# Side-chain swaps in a nanobody against an HxlR-family regulator

The target was a transcriptional regulator of the HxlR family.

Target sequence: MKNFHHAENCPIRDILSRLSSKWAMLILITLDANEVMRFNDLQKSIGDISQRMLSVTLRTLEADGLIGRKAYPEIPPRVEYSLTPRGLSLIPYLEGLVGWALANMPQIMNEREEKVV

Starting nanobody, numbered sequentially rather than by an antibody scheme: QVQLVESGGGLVQTGGSLRLSCAASGRTSKALSMGWFRQAPGKEREFVSSIFLLGDITFYANSVKGRFTISRDNAKNTVYLQMNSLKAEDTAVYYCAASKNIRPDASDEDEYNYWGQGTQVTVSS

Modelled complex:
Amino acid sequence: MKNFHHAENCPIRDILSRLSSKWAMLILITLDANEVMRFNDLQKSIGDISQRMLSVTLRTLEADGLIGRKAYPEIPPRVEYSLTPRGLSLIPYLEGLVGWALANMPQIMNEREEKVV
Amino acid sequence: QVQLVESGGGLVQTGGSLRLSCAASGRTSKALSMGWFRQAPGKEREFVSSIFLLGDITFYANSVKGRFTISRDNAKNTVYLQMNSLKAEDTAVYYCAASKNIRPDASDEDEYNYWGQGTQVTVSS
């Protein structure tokens, strides 16, 4: 963790801010399970993501080299998304995090409700 | 090329046990959820049990809690349903199902993308 104490230039803060979105994690896990997907199929599979948020998140993931985008010159154009090797290498860590969250969420949610009182 | 293969069905007496297996291959080897549904003659297909594979979170229909146990063998891409204390009302065709949706709400059959052919379980007196 070098150059850490200059927050505006910290590589850890930068990558965490881009990966910590629930949408980024859900998209990556969904693509791992399904291999290749079109925009509408991704939106349908996740269910509660808006078109705007899916578009923004896909662009971020592509810019970071975690997913690939391939456009086919059909009418209408067909666009497909898939994991890159870098994106695939991240999957075990995301699966661990999601699994931990699901195992702990019932108690976490119960304790949240008690704090509101 | 998607394949879920059930096995372990058969005829058993009331109070007996059976263990169903579902082997996943091809695209279903990357499933996020696997589960069991059943359909008795003249009835709608109903949820029995499921497991969300990220964290091995299990769900059971109330009618089978305490009698059935779902488990998996990570190395074999296989899910098991151990059925104990079987009753006549458990007679049905049991279907294995798999989902690639990131939604662990496992009781809705519409969330499942892949289905096996079914295996008959008959419980007799």

Every structure and binding outcome here was predicted by computation, with no affinity measured.

## Round 1: R27E and K30M

Swapping R27E and K30M into the binder's CDR1 lowered predicted affinity. The pair removed two positive charges and added a negative one, but neither version had a reliable pose from which to read a cause. The starting nanobody remained the parent sequence, the best design so far.

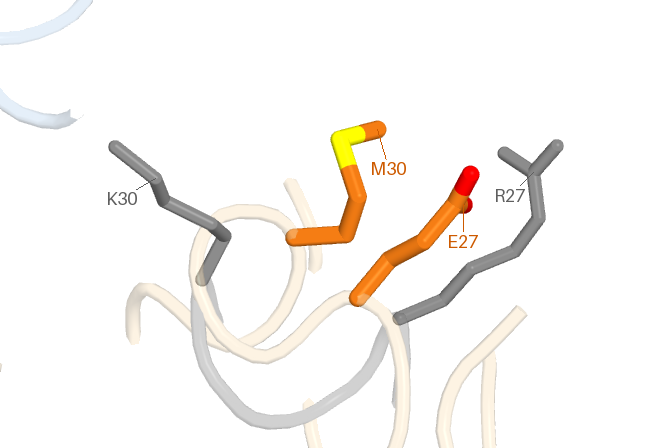
R27E and K30M, with the old binder laid onto the new pose, old side chains gray and new ones orange; target residues, blue in close-ups, are too distant to appear. Throughout, dashed lines are the polar contacts of just the one model drawn; the discussion ignores those that don't recur across predictions.

## Round 2: G55S

G55S, in CDR2, scored below the parent sequence and was dropped. Serine permits fewer backbone shapes than glycine, but with both poses uncertain, no contact explained the result.

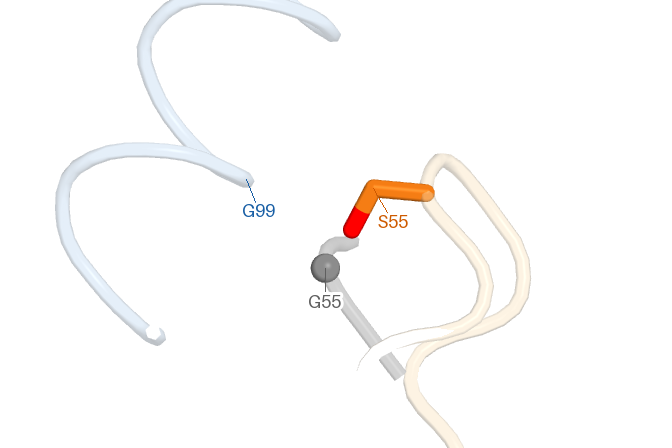
G55S with target G99.

## Round 3: L53R

With L53R in CDR2, predicted affinity was higher. The leucine version had no dependable placement, whereas arginine formed a salt bridge with target E95. Pairing opposite charges probably helped anchor the loop, and R53 entered the parent sequence.

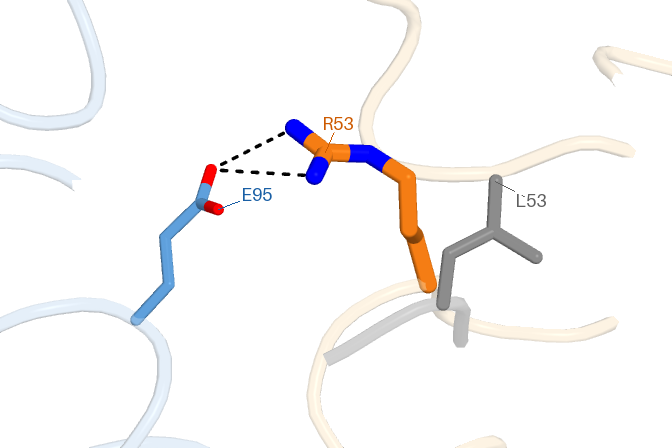
L53R with target E95.

## Round 4: L32F

The CDR1 swap L32F scored far below the parent sequence and was discarded. Binder L32 had packed against target I29 and A33, but with phenylalanine the pose became uncertain. A rigid ring may have fitted this small hydrophobic patch poorly.

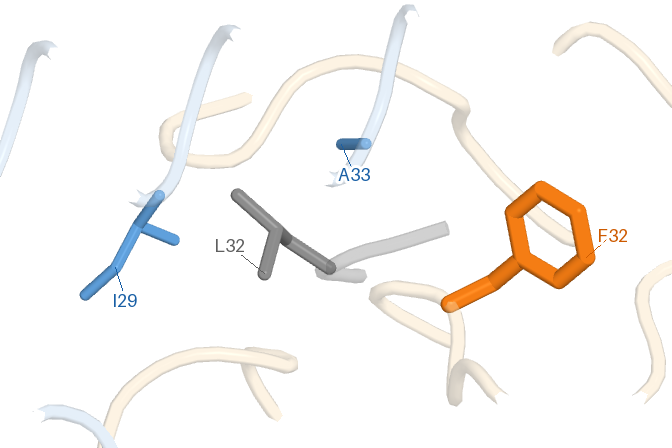
L32F with target I29 and A33.

## Round 5: F52Y

Predicted affinity was much lower with F52Y in CDR2, so phenylalanine stayed. It had rested against target L102, while the tyrosine version could not be placed reliably. Tyrosine adds only a hydroxyl, which may have been costly in nonpolar surroundings without a hydrogen-bond partner.

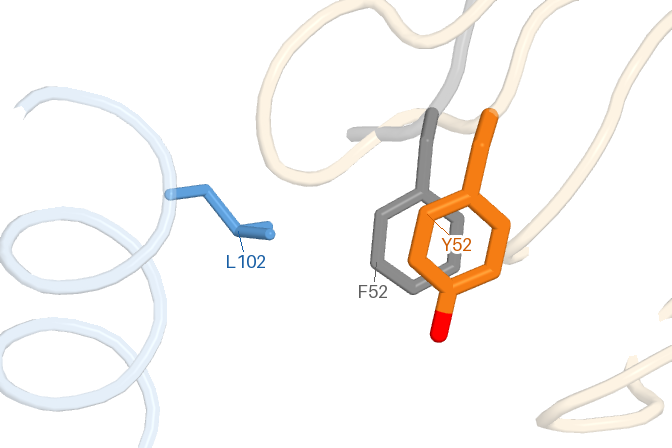
F52Y with target L102.

## Round 6: I102T

I102T, in CDR3, scored far below the parent sequence. The binder's isoleucine had nestled against target L26, I29 and I46, and threonine left no convincing pose. Both residues branch near the backbone, but threonine is smaller and polar, so it probably covered this hydrophobic cluster poorly. Isoleucine was retained.

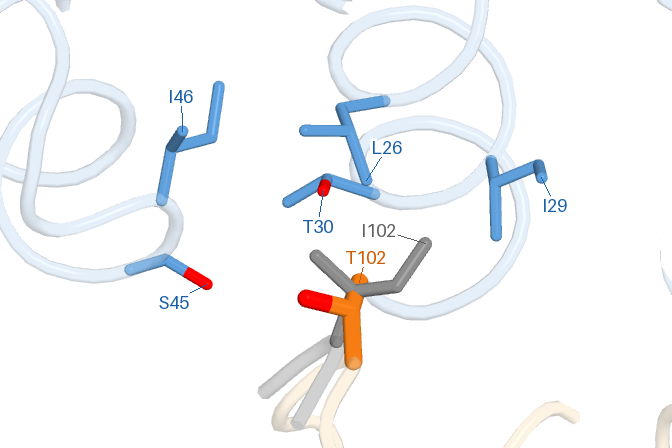
I102T with target L26, I29, T30, S45 and I46.

## Round 7: R53I

The binder swap R53I gave lower predicted affinity and was set aside. Arginine's salt bridge to target E95 gave way to an uncertain pose. Like the original leucine, isoleucine offered hydrophobic bulk but no charge to pair with the glutamate.

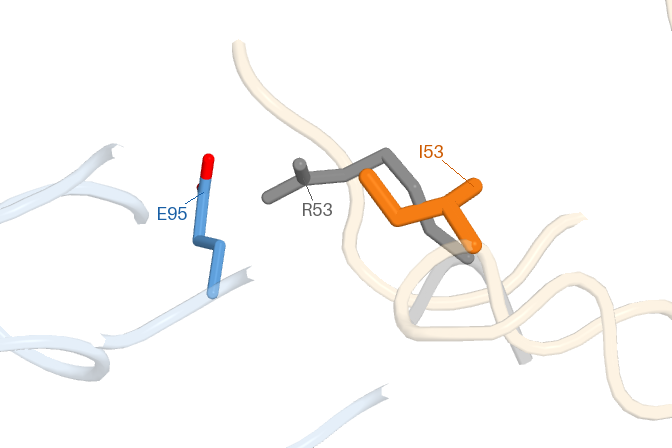
R53I with target E95.

## Round 8: L32S and G55D

Together, L32S and G55D scored far below the parent sequence, and neither was kept. Binder L32 had lain against target I29 and A33, while binder G55 only grazed target G99. The variant had no settled pose. Lost hydrophobic packing, a new negative charge or reduced backbone freedom could each have contributed.

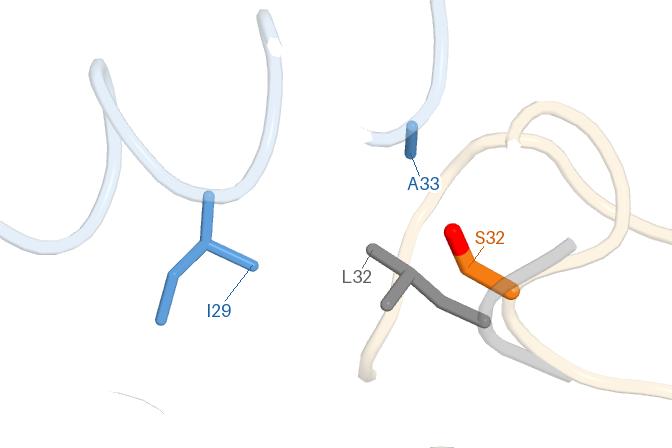
L32S with target I29 and A33, the variant laid onto the earlier design's pose.

## Round 9: R53A

R53A left the binder with far lower predicted affinity, so arginine stayed. Alanine could not replace the salt bridge to target E95, and no clear pose emerged. Leucine, isoleucine and alanine had now all scored below arginine, suggesting that its charge and reach mattered.

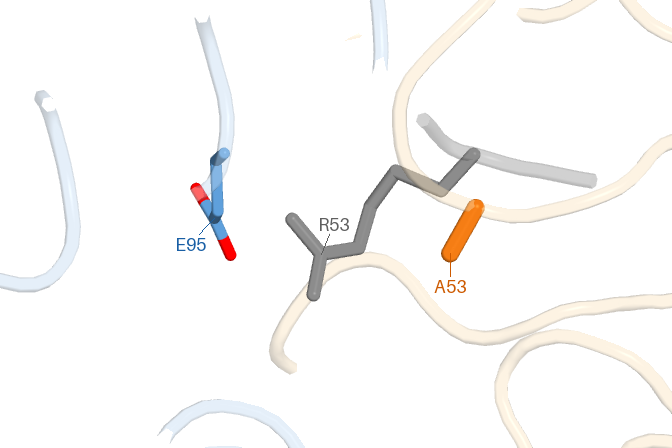
R53A with target E95, the variant laid onto the earlier design's pose.

## Round 10: K30R and K100T

The combination of K30R in CDR1 and K100T in CDR3 scored above the parent sequence and replaced it. Binder K30 had formed a salt bridge with target D32 and packed against target A33. Arginine gave up that packing but bridged both D32 and E95, as its broad charged tip allows.

At binder position 100, threonine kept lysine's packing against target A33 and N34 and its backbone hydrogen bond to N34. It traded a hydrogen bond to the A33 backbone for another with N34. Elsewhere, binder R27 gained a salt bridge with target E35, and binder I102 lost contact with target I46. The richer polar network may have helped, but neither swap could be credited alone.

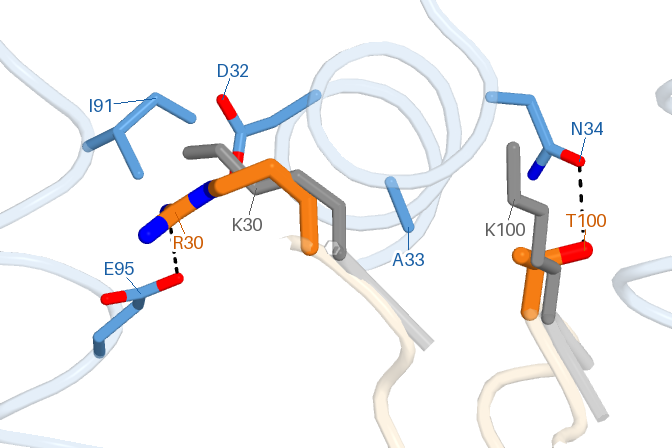
K30R and K100T with target D32, A33, N34, I91 and E95.

## Round 11: F52R and T100N

Predicted affinity was far lower with F52R and T100N, and both were dropped. Binder F52 had packed against target L102, and binder T100 against target A33 and N34, hydrogen-bonding to the latter. The variant lacked a trustworthy pose. A charge beside leucine was a plausible liability, echoing F52Y, though asparagine's share could not be separated.

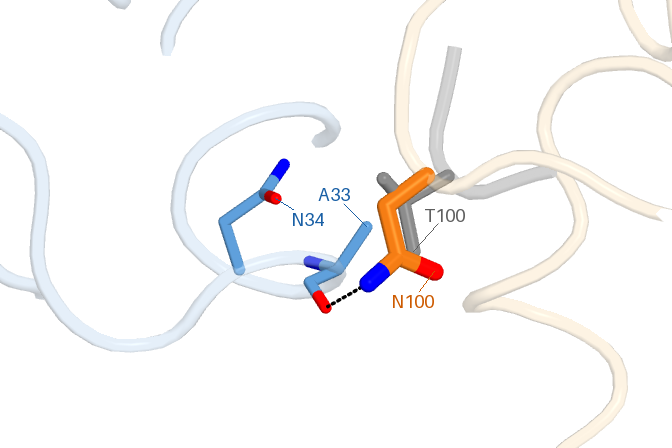
T100N with target A33 and N34.

## Round 12: L54Y and I57V

The CDR2 pair L54Y and I57V scored below the parent sequence, which stood unchanged. Tyrosine touched the same target residues as leucine (I29, E95 and V98), and valine, like isoleucine, met target L102. These contacts did not explain the loss, although a larger ring or a shorter side chain might have fitted less snugly.

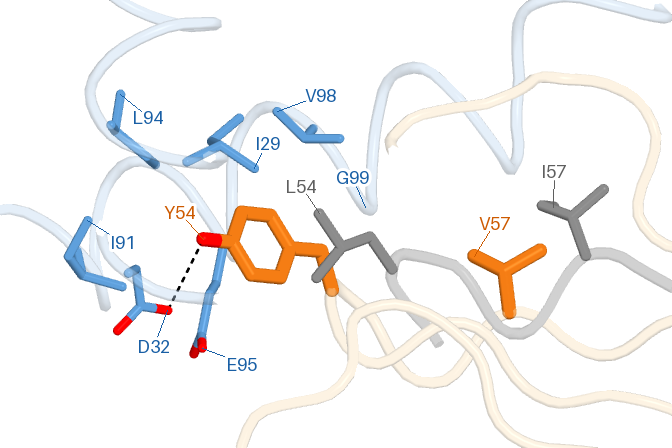
L54Y and I57V with target residues including I29, E95 and V98.

## Round 13: R30W

R30W scored far below the parent sequence and went no further. Binder R30 had bridged target D32 and E95, whereas tryptophan yielded no reliable placement. A bulky neutral ring cannot form salt bridges, so this acidic site probably favored a positive charge, consistent with the K30M variant of round 1.

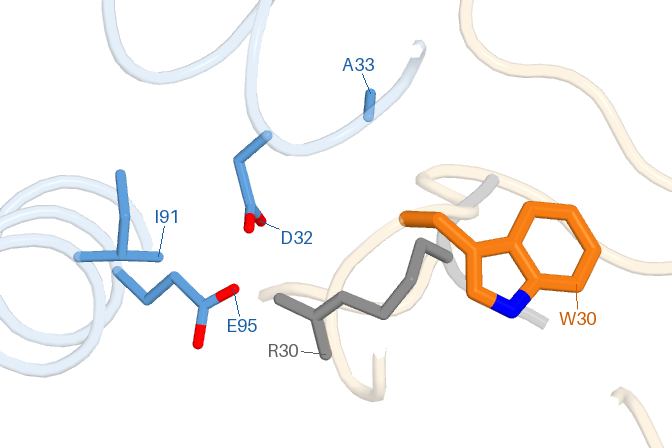
R30W with target D32, A33, I91 and E95.

## Round 14: N101L

Predicted affinity was higher with N101L in CDR3, and it joined the parent sequence. Asparagine had hydrogen-bonded to target S45, while leucine packed against it. Binder T100 also lost its backbone hydrogen bond to target N34. Interface hydrogen bonds often just replace bonds to water, so burying nonpolar surface may have been worth more.

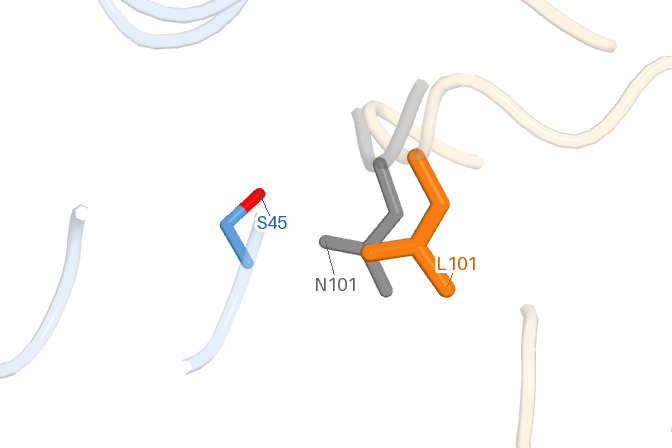
N101L with target S45.

## Round 15: T28A and S29T

The CDR1 swaps T28A and S29T together scored above the parent sequence and were carried forward. Neither position touched the target consistently, before or after, so contacts did not explain the gain. An effect on the loop holding binder R27 and R30 was possible.

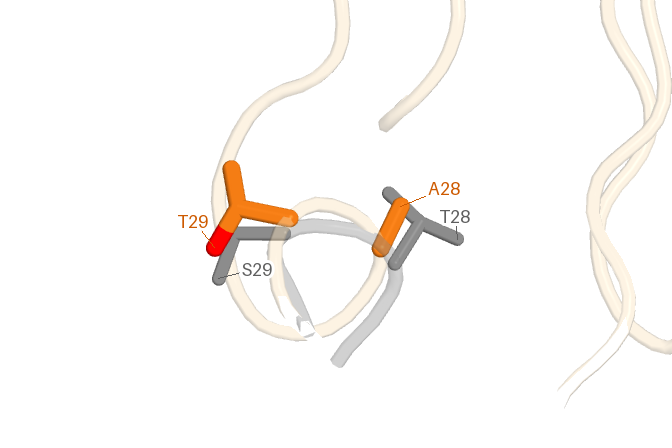
T28A and S29T, with no target residue close enough to be drawn.

## Round 16: T100M

With T100M, predicted affinity was much lower, and threonine stayed. Binder T100 had packed against target A33 and N34 and hydrogen-bonded to N34; methionine made only a backbone hydrogen bond to N34. Length alone seemed an unlikely cause, since lysine had packed here. Methionine may instead have missed the polar group that lysine and threonine both offered.

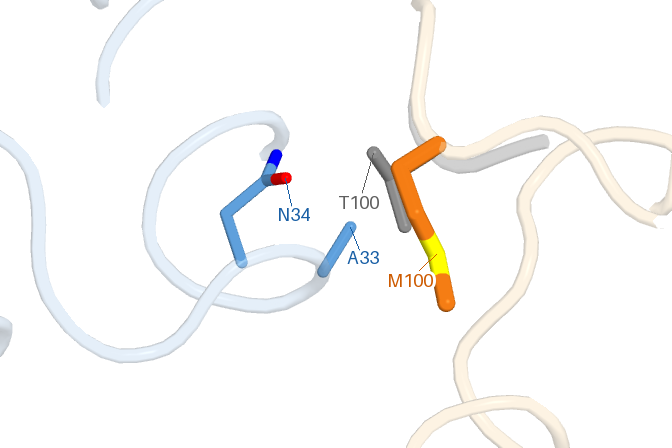
T100M with target A33 and N34.

## The final design and what the target favors

The best design came from round 15 and carried T28A, S29T, K30R, L53R, K100T and N101L. It scored far above the starting nanobody, and its predicted interface was moderately confident.

Final sequence: QVQLVESGGGLVQTGGSLRLSCAASGRATRALSMGWFRQAPGKEREFVSSIFRLGDITFYANSVKGRFTISRDNAKNTVYLQMNSLKAEDTAVYYCAASTLIRPDASDEDEYNYWGQGTQVTVSS

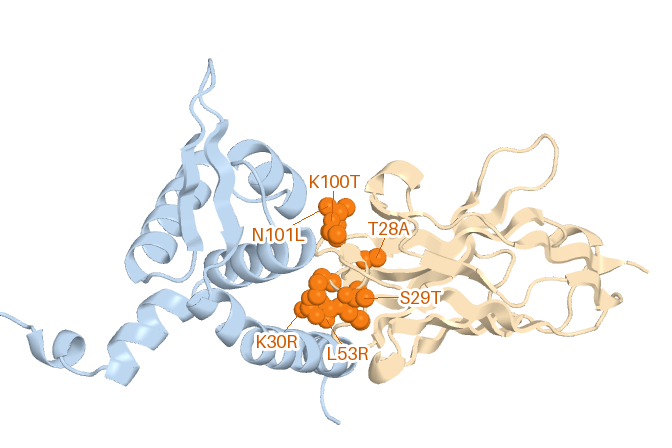
The final complex, with the target pale blue, the binder pale orange and side chains that differ from the start as orange spheres.

The predictions favored long, positive side chains facing the target's acidic residues: binder R53 at E95, R30 at both D32 and E95, and R27 at E35, though R27 was never varied alone.

They also favored well-fitted hydrophobic side chains. Binder L32 met target I29 and A33, and binder I102 met target L26 and I29. Binder F52, I57 and the untested P104 gathered around target L102, while binder L54 lay against target E95 and V98. In CDR3, the preferred design placed a small polar threonine at position 100 beside target A33 and N34, and leucine at 101 against target S45.

By these predictions, a binder should avoid neutral replacements at positions 30 and 53, added polarity at 52 and 102, phenylalanine at 32, methionine at 100 and, with less structural support, serine in place of G55.